The target was a bacterial protein containing a nucleotidyltransferase domain, and the binder was a nanobody. The site lay across two helical stretches of the target and the loops that follow them, a surface of nonpolar side chains bordered by charged ones. Nothing here was measured: every structure and every effect on binding was computed.

Target sequence: MIDLDEKHFEQIRSILEAIVPGARVLAFGSRVSGKAGKYSDLDLAVDAGRKLSLSELGRLKEAFSESDLPFLVDVIDWNDTEDYFRRIIAAKAVEIRSPTGLKHVSSSG

Starting nanobody, numbered sequentially rather than by an antibody scheme: QVQLQESGGGLVQAGGSLRLSCAASGTLEGVIFMGWYRQAPGKEREFVAAIFFDGGTNYADSVKGRFTISRDNAKNTVYLQMNSLKPEDTAVYYCAVLLVDEETGRLVFYWGQGTQVTVSS

The predicted pose of the binder on its target:
């Protein structure tokens, strides 16, 4: 379970779906560990199954650096992250959204 | 402030086509993307298609190859051409705009009221 207001979650999901459709997105850090305050950052790892393009990263940075959210959203590229850190993320991360949460299902048609 | 007006929804048989339009009015500086989302009864709102300021486009996998998003900058209007419609495309379709308000520097998401698309089998 992620410690995040539903209204803010919906906005974040809508942005992620538009910029990186089909990507798996994992929340980690304080908002999944139970240590979050109202203004704690939201840490996201985006897994598109490949490295994100410069355009995709730029769109994500632009969209989240100027948000009207009461907290910062920090986005990293799962597939451009060192293996040790991926293991740390994976141990406690919560998948917040992929379209349907089902990359396997949608691709199998 | 931005106001969005969708049109073009309706009832269509499976295999048919519809073209949705979204006319945007108001202050449209700082647009990151304009796009379409949809919500079927009992489901969460889901992404359909987006067109970015630089002309790039993204689509949900479920609509790729069947739907095409386009924009008429002179009219500040975005279109969604929906071909080969299926019953699972039945939903309320919402136009959305994400922009950075250049005076405040804040990101703002605007949503239309929605237009019903019903695809009969």
């Amino acid at each position: 379970m992620i410690d995040l207001d539903e209204k803010h979650f919906e906005q974040i999901r809508s942005i992620l779906e538009a910029i990186v459709p089909g990507a798996r997105v994992l929340a980690f850090g304080s908002r999944v560990s139970g240590k979050a305050g109202k203004y704690s950052d939201l840490d996201l790892a985006v897994d598109a199954g490949r490295k994100l393009s410069l355009s995709e990263l730029g769109r994500l940075k632009e969209a989240f650096s100027e948000s009207d959210l009461p907290f910062l959203v920090d986005v990293i590229d799962w597939n451009d992250t060192e293996d040790y850190f991926r293991r740390i993320i994976a141990a406690k991360a919560v998948e917040i959204r992929s379209p349907t949460g089902l990359k396997h299902v949608s691709s199998s048609g | 402030q931005v106001q969005l007006q969708e049109s073009g929804g309706g009832l269509v048989q499976a295999g048919g086509s519809l073209r949705l339009s979204c006319a945007a009015s108001g202050t449209l500086e700082g647009v990151i993307f304009m796009g379409w989302y949809r919500q079927a009864p009992g489901k969460e709102r889901e992404f359909v298609a987006a067109i970015f300021f630089d002309g790039g486009t993204n689509y949900a996998d479920s609509v790729k190859g069947r739907f095409t998003i386009s924009r008429d900058n002179a009219k500040n209007t975005v279109y969604l051409q929906m071909n080969s419609l299926k019953p699972e495309d039945t939903a309320v379709y919402y136009c959305a705009v994400l922009l950075v308000d250049e005076e405040t520097g804040r990101l703002v998401f605007y949503w239309g009221q929605g237009t019903q698309v019903t695809v009969s089998s």

In the starting model, the nanobody's framework residues Tyr37, Arg45 and Phe47 lay along the target helix bearing Arg13, Ser14 and Glu17. CDR1 and CDR2 covered the target's Ala18, Ile19, Arg59, Glu62 and Ala63, while CDR3 ran from its Ile15 to its Ser67. This design was the first baseline, and each variant was compared with the best design up to that point.

In comparison to the baseline, the nanobody carrying L98F+R106P showed a loss of predicted affinity. In CDR3, Leu98 had rested on the target's Ile15, while Arg106 only grazed its Glu66 and Asp68. The variant could not be placed reliably, so the rigidity of proline and the bulk of phenylalanine both remained possible causes.

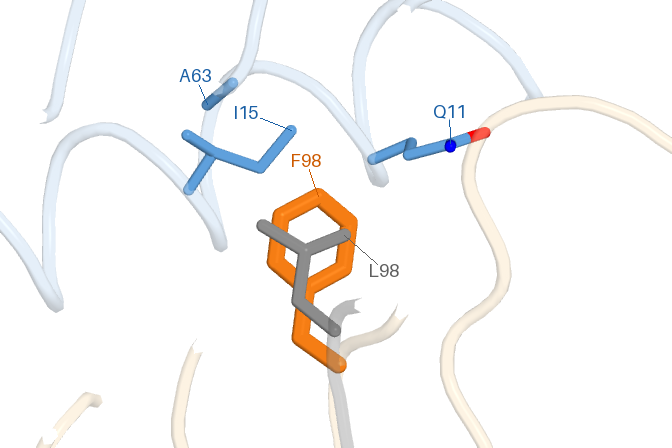
L98F near the target's Gln11, Ile15 and Ala63, with the old side chain gray, the new one orange and target residues blue. Only one of the repeated predictions is pictured each time, with dashes for its possible hydrogen bonds; the text goes by what most predictions agree on, which may be fewer bonds.

For F52Y, the prediction was sharply reduced binding. Phe52 of CDR2 had packed against the target's Ile19 and Arg59, and no dependable complex emerged with tyrosine. Since the two differ only by a hydroxyl, this spot may lack room for that group, or a partner to repay its loss of water.

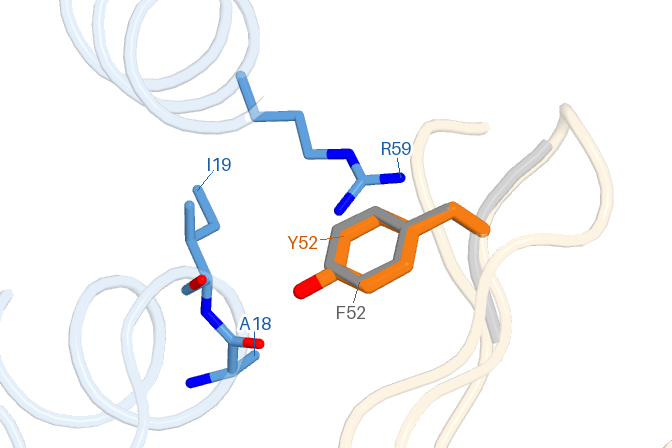
F52Y laid onto the baseline pose, beside the target's Ala18, Ile19 and Arg59.

With G56D+L107Y, the modelled complex formed far more readily. Gly56 of CDR2 had scarcely reached the target's Arg59, whereas aspartate formed a salt bridge with it. In CDR3, Leu107 had lain against the target's Ala63 and Ser67, with a main-chain hydrogen bond to Glu66. Tyr107 kept that bond, added another to the backbone of the target's Asp68, packed on its Glu62 and Glu66, and hydrogen-bonded to Glu62. Both replacements plausibly helped by complementing charged target residues, and both entered the baseline.

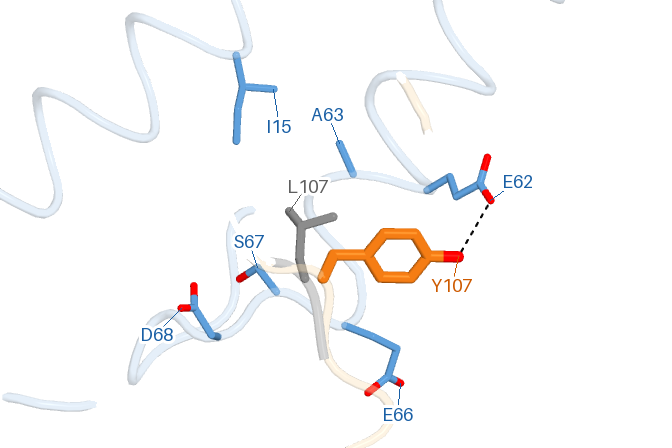
L107Y among the target's Glu62, Ala63, Glu66, Ser67 and Asp68.

F52Y+L98V was expected to leave the nanobody binding much less tightly. Its position on the target became uncertain. Valine offered less reach than Leu98, which now touched the target's Ile15 and Ala63, but F52Y had already been costly alone and could account for the loss.

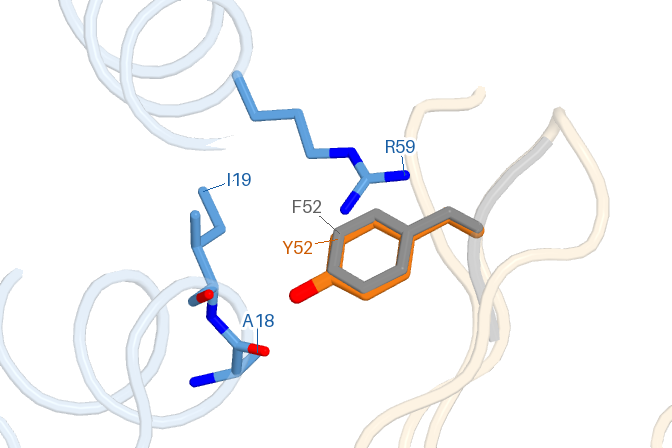
F52Y superimposed on the baseline pose, near the target's Ala18, Ile19 and Arg59.

Relative to the baseline, F52W+Y107L showed a large fall in computed affinity, and no credible binding geometry. Tryptophan put a larger ring where Phe52 had met the target's Ile19 and Arg59, while leucine removed the hydroxyl available to its Glu62. Leu107 had been compatible with a complex in the starting design, which cast some suspicion on the tryptophan.

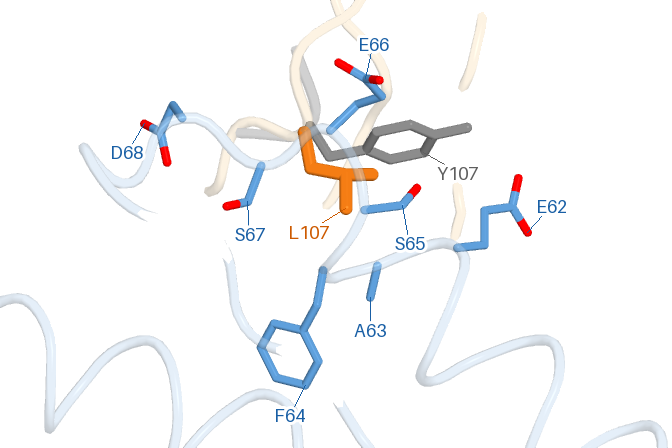
Y107L laid onto the baseline pose, beside the target's stretch from Glu62 to Asp68.

L98D+Y107H was predicted to reduce binding severely. Aspartate brought a charge to where Leu98 had met the target's nonpolar Ile15 and Ala63, and histidine was shorter than the tyrosine that had reached its Glu62. Burying a carboxylate is generally expensive, but without a trustworthy model of the complex this remained an inference.

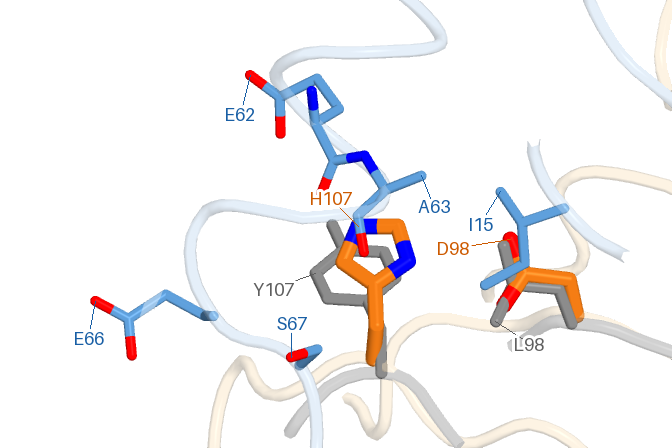
L98D+Y107H near the target's Ile15, Glu62, Ala63 and Glu66.

Upon F33L+F52Y, the complex was computed to form far less readily, and no arrangement was convincing. Phe33 of CDR1 had covered the target's Ala18, next to the contact of Phe52 with Ile19. Because the unfavorable tyrosine was again present, little could be learned about leucine at 33.

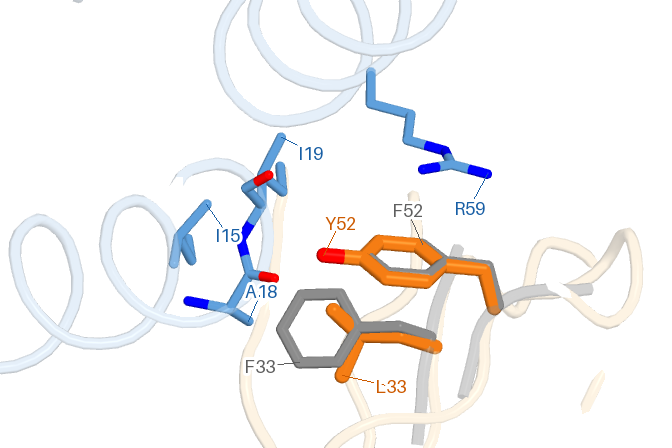
F33L+F52Y superimposed on the baseline pose, with the target's Ile15, Ala18, Ile19 and Arg59.

By prediction, E102S left the nanobody binding about as tightly as before. Neither glutamate nor serine at this CDR3 position made lasting contact with the target, and the loss of some packing elsewhere mattered little. The baseline kept Glu102.

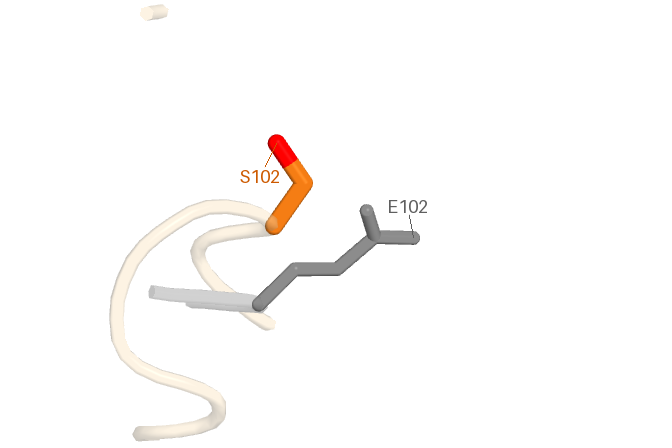
E102S, with no target residue close enough to be drawn.

The nanobody carrying I32V+N58G showed a steep drop in predicted affinity and had no well-defined place on the target. Ile32 of CDR1 had touched the target's Glu62 and Ala63. Asn58 of CDR2 had hydrogen-bonded to the target backbone at Ala18 and Ile19 and rested on Pro21. Glycine could supply none of these side-chain interactions, a likely cost, although the shorter valine may have contributed.

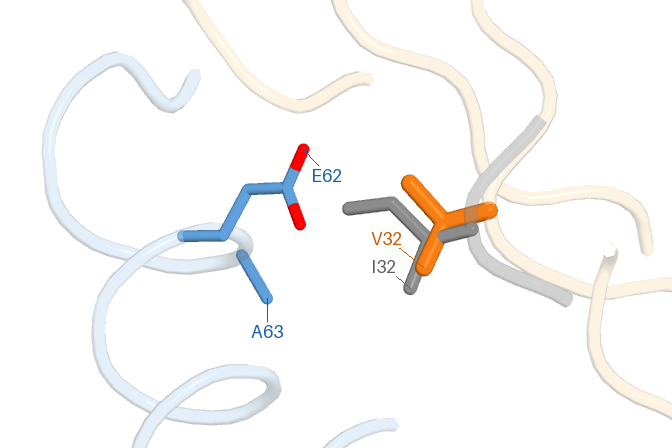
I32V laid onto the baseline pose, near the target's Glu62 and Ala63.

For I32F, the calculation indicated enhanced binding. The ring preserved the contacts of isoleucine with the target's Glu62 and Ala63 and extended to Arg59. Elsewhere, the nanobody's Arg106 gained a hydrogen bond to the target backbone at Ser65, and its Tyr107 settled against Ala63. A longer nonpolar side chain seemed to seat the binder better on this helix, and Phe32 joined the baseline.

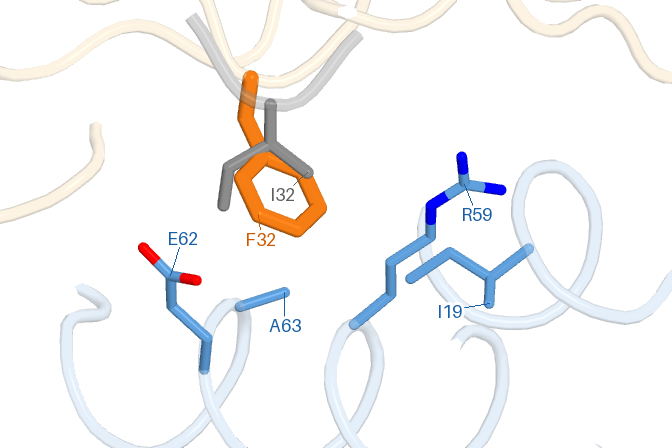
I32F beside the target's Ile19, Arg59, Glu62 and Ala63.

With G30N, the modelled complex formed much less readily. Neither residue at this CDR1 position touched the target consistently, and only a peripheral contact, between the nanobody's Glu46 and the target's Pro99, disappeared. The contacts did not explain so large an effect; perhaps the loop needed the backbone freedom of glycine.

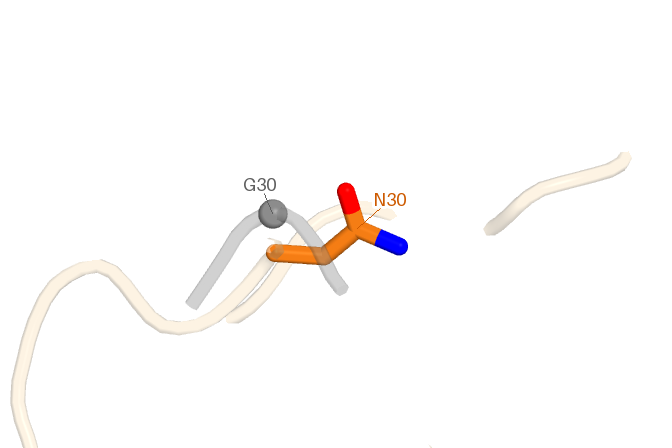
G30N, with no target residue near enough to appear.

A50T+F109Y was expected to leave the nanobody binding less tightly. Threonine in CDR2 touched the target's Ala18, as alanine had. In CDR3, Phe109 had packed on the target's Gln11, Ser14 and Ile15; tyrosine gained a hydrogen bond to Ser14 but lost Ile15, which the nanobody's Phe33 now touched. That exchange may have been a poor one, or threonine may have crowded its site.

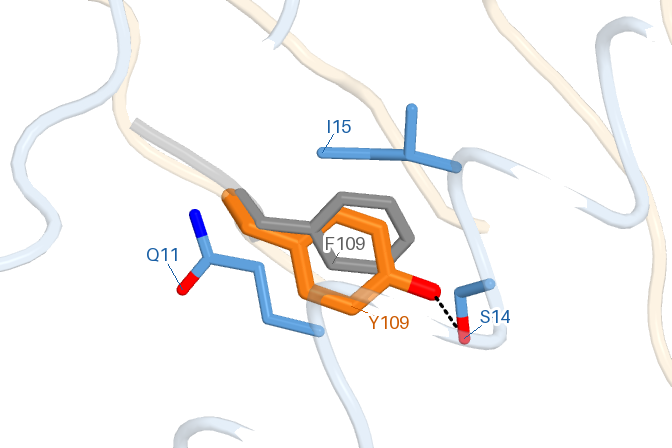
F109Y alongside the target's Gln11, Ser14 and Ile15.

Against the baseline, F52M+R106D showed a large loss of computed affinity, with no reliable complex. Methionine removed the ring that had lain on the target's Ile19 and Arg59. Arg106 had bonded to the target backbone at Ser65 and packed on Ser67 and Asp68, so aspartate reversed the charge beside an acidic stretch. Either change could have been responsible.

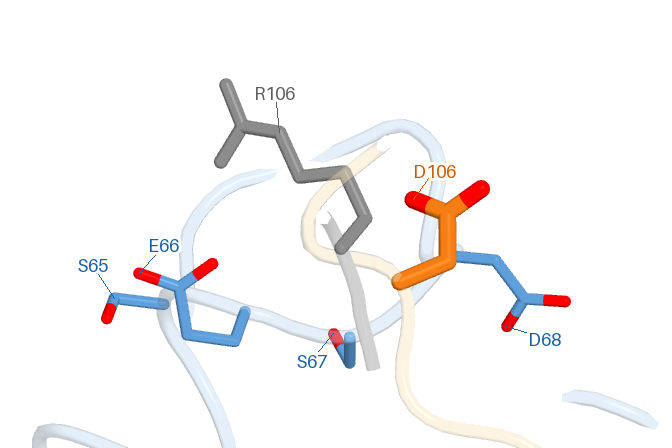
R106D near the target's Ser65, Glu66, Ser67 and Asp68.

L98R+R106Y was predicted to weaken binding greatly. Arginine placed a long, charged side chain where Leu98 had met the target's Ile15, while tyrosine removed the positive charge beside its Asp68. Both seemed poor chemical matches, but the binding mode was too uncertain to show what either did.

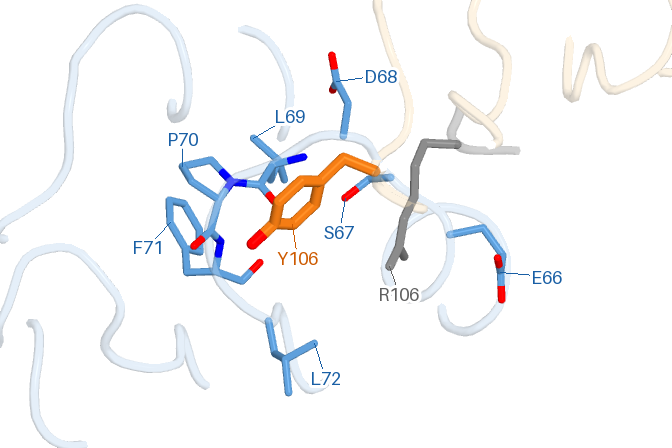
R106Y superimposed on the baseline pose, beside the target's stretch from Glu66 to Leu72.

Upon D56S+Y107A, the predicted complex formed less readily. Ser56 still hydrogen-bonded to the target's Arg59, but without a salt bridge. Ala107 kept the main-chain bonds to the target's Glu66 and Asp68, while losing the tyrosine's packing and its bond to Glu62. The nanobody's Phe32 and Leu98 also lost contacts. Backbone pairing thus survived without the ring, and the side chains at 56 and 107 appeared, as a pair, to add strength.

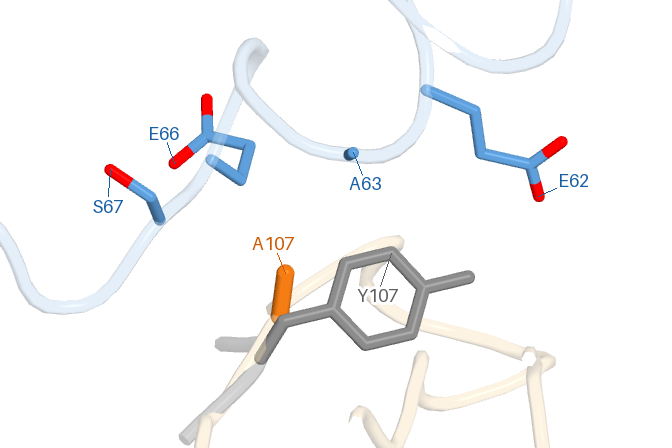
Y107A near the target's Glu62, Ala63, Glu66 and Ser67.

F53S+L98Y was computed to leave the nanobody binding more tightly. Position 53 in CDR2 had no persistent target contact before or after. Leu98 had touched only the target's Ile15 in the baseline, whereas tyrosine spanned Ile15 and Ala63 and hydrogen-bonded to the backbone of Ala63. The nanobody's Phe32 also reached the target's Ile19. A ring bridging the helices with its hydroxyl satisfied was the likelier explanation, although it was not tested alone. Both replacements were carried forward.

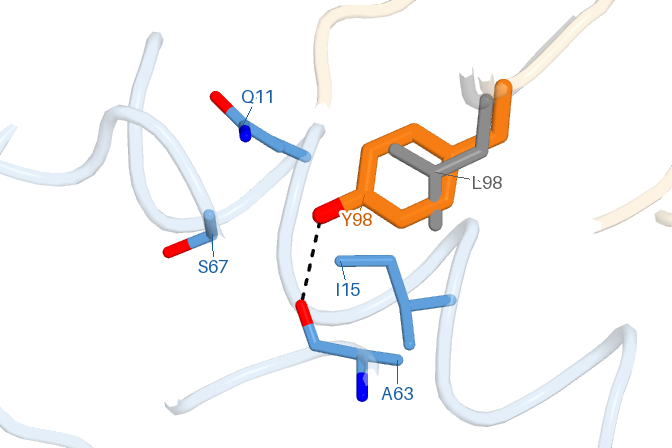
L98Y among the target's Gln11, Ile15, Ala63 and Ser67.

The nanobody carrying F32M showed essentially no change in predicted affinity. Methionine held on to the target's Glu62 and Ala63 but gave up Ile19 and Arg59, while the nanobody's Phe47 gained a backbone hydrogen bond to the target's Glu17. The ring and its extra contacts therefore seemed dispensable when another long nonpolar side chain took its place. Phe32 was retained.

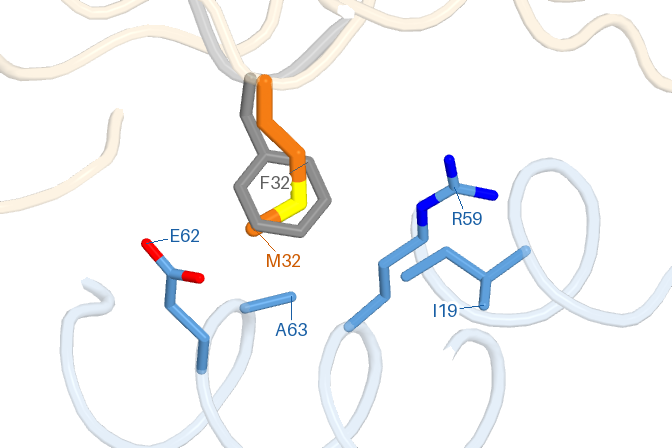
F32M beside the target's Ile19, Arg59, Glu62 and Ala63.

The best design overall carried I32F+F53S+G56D+L98Y+L107Y. It was predicted to bind far better than the starting nanobody, and its interface was modelled with confidence.

Final sequence: QVQLQESGGGLVQAGGSLRLSCAASGTLEGVFFMGWYRQAPGKEREFVAAIFSDGDTNYADSVKGRFTISRDNAKNTVYLQMNSLKPEDTAVYYCAVYLVDEETGRYVFYWGQGTQVTVSS

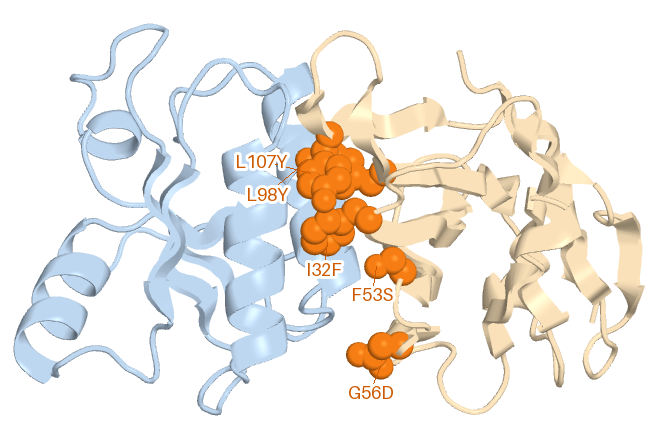
The final complex, with the target pale blue, the binder pale orange and the side chains that differ from the start as orange spheres.

Taken together, the predictions favored nonpolar cover for the target's Ile15, Ala18, Ile19 and Ala63, supplied by the nanobody's Phe33, Phe52, Tyr98 and Phe109, with phenylalanine or methionine at 32. Around this core, the preferred design offered Asp54 and Asp56 to the target's Arg59, Tyr107 to its Glu62, and Arg106 to its acidic stretch around Asp68. Tyr37, Arg45 and Asn58 of the nanobody secured the target's backbone, as did the main chain at 107.

The clearest replacements to avoid were tyrosine at the binder's position 52 and asparagine at 30, each strongly disfavored alone. On weaker evidence from paired replacements, the predictions also argued against other residues at 52, a charge at 98, removal of Asn58 or Arg106, and smaller side chains at 107. An added hydroxyl had to be judged by its site: it accompanied predicted gains at 98 and 107, where it found a partner, yet at 109 even a new hydrogen bond came with a predicted loss when contact with the target's Ile15 was surrendered.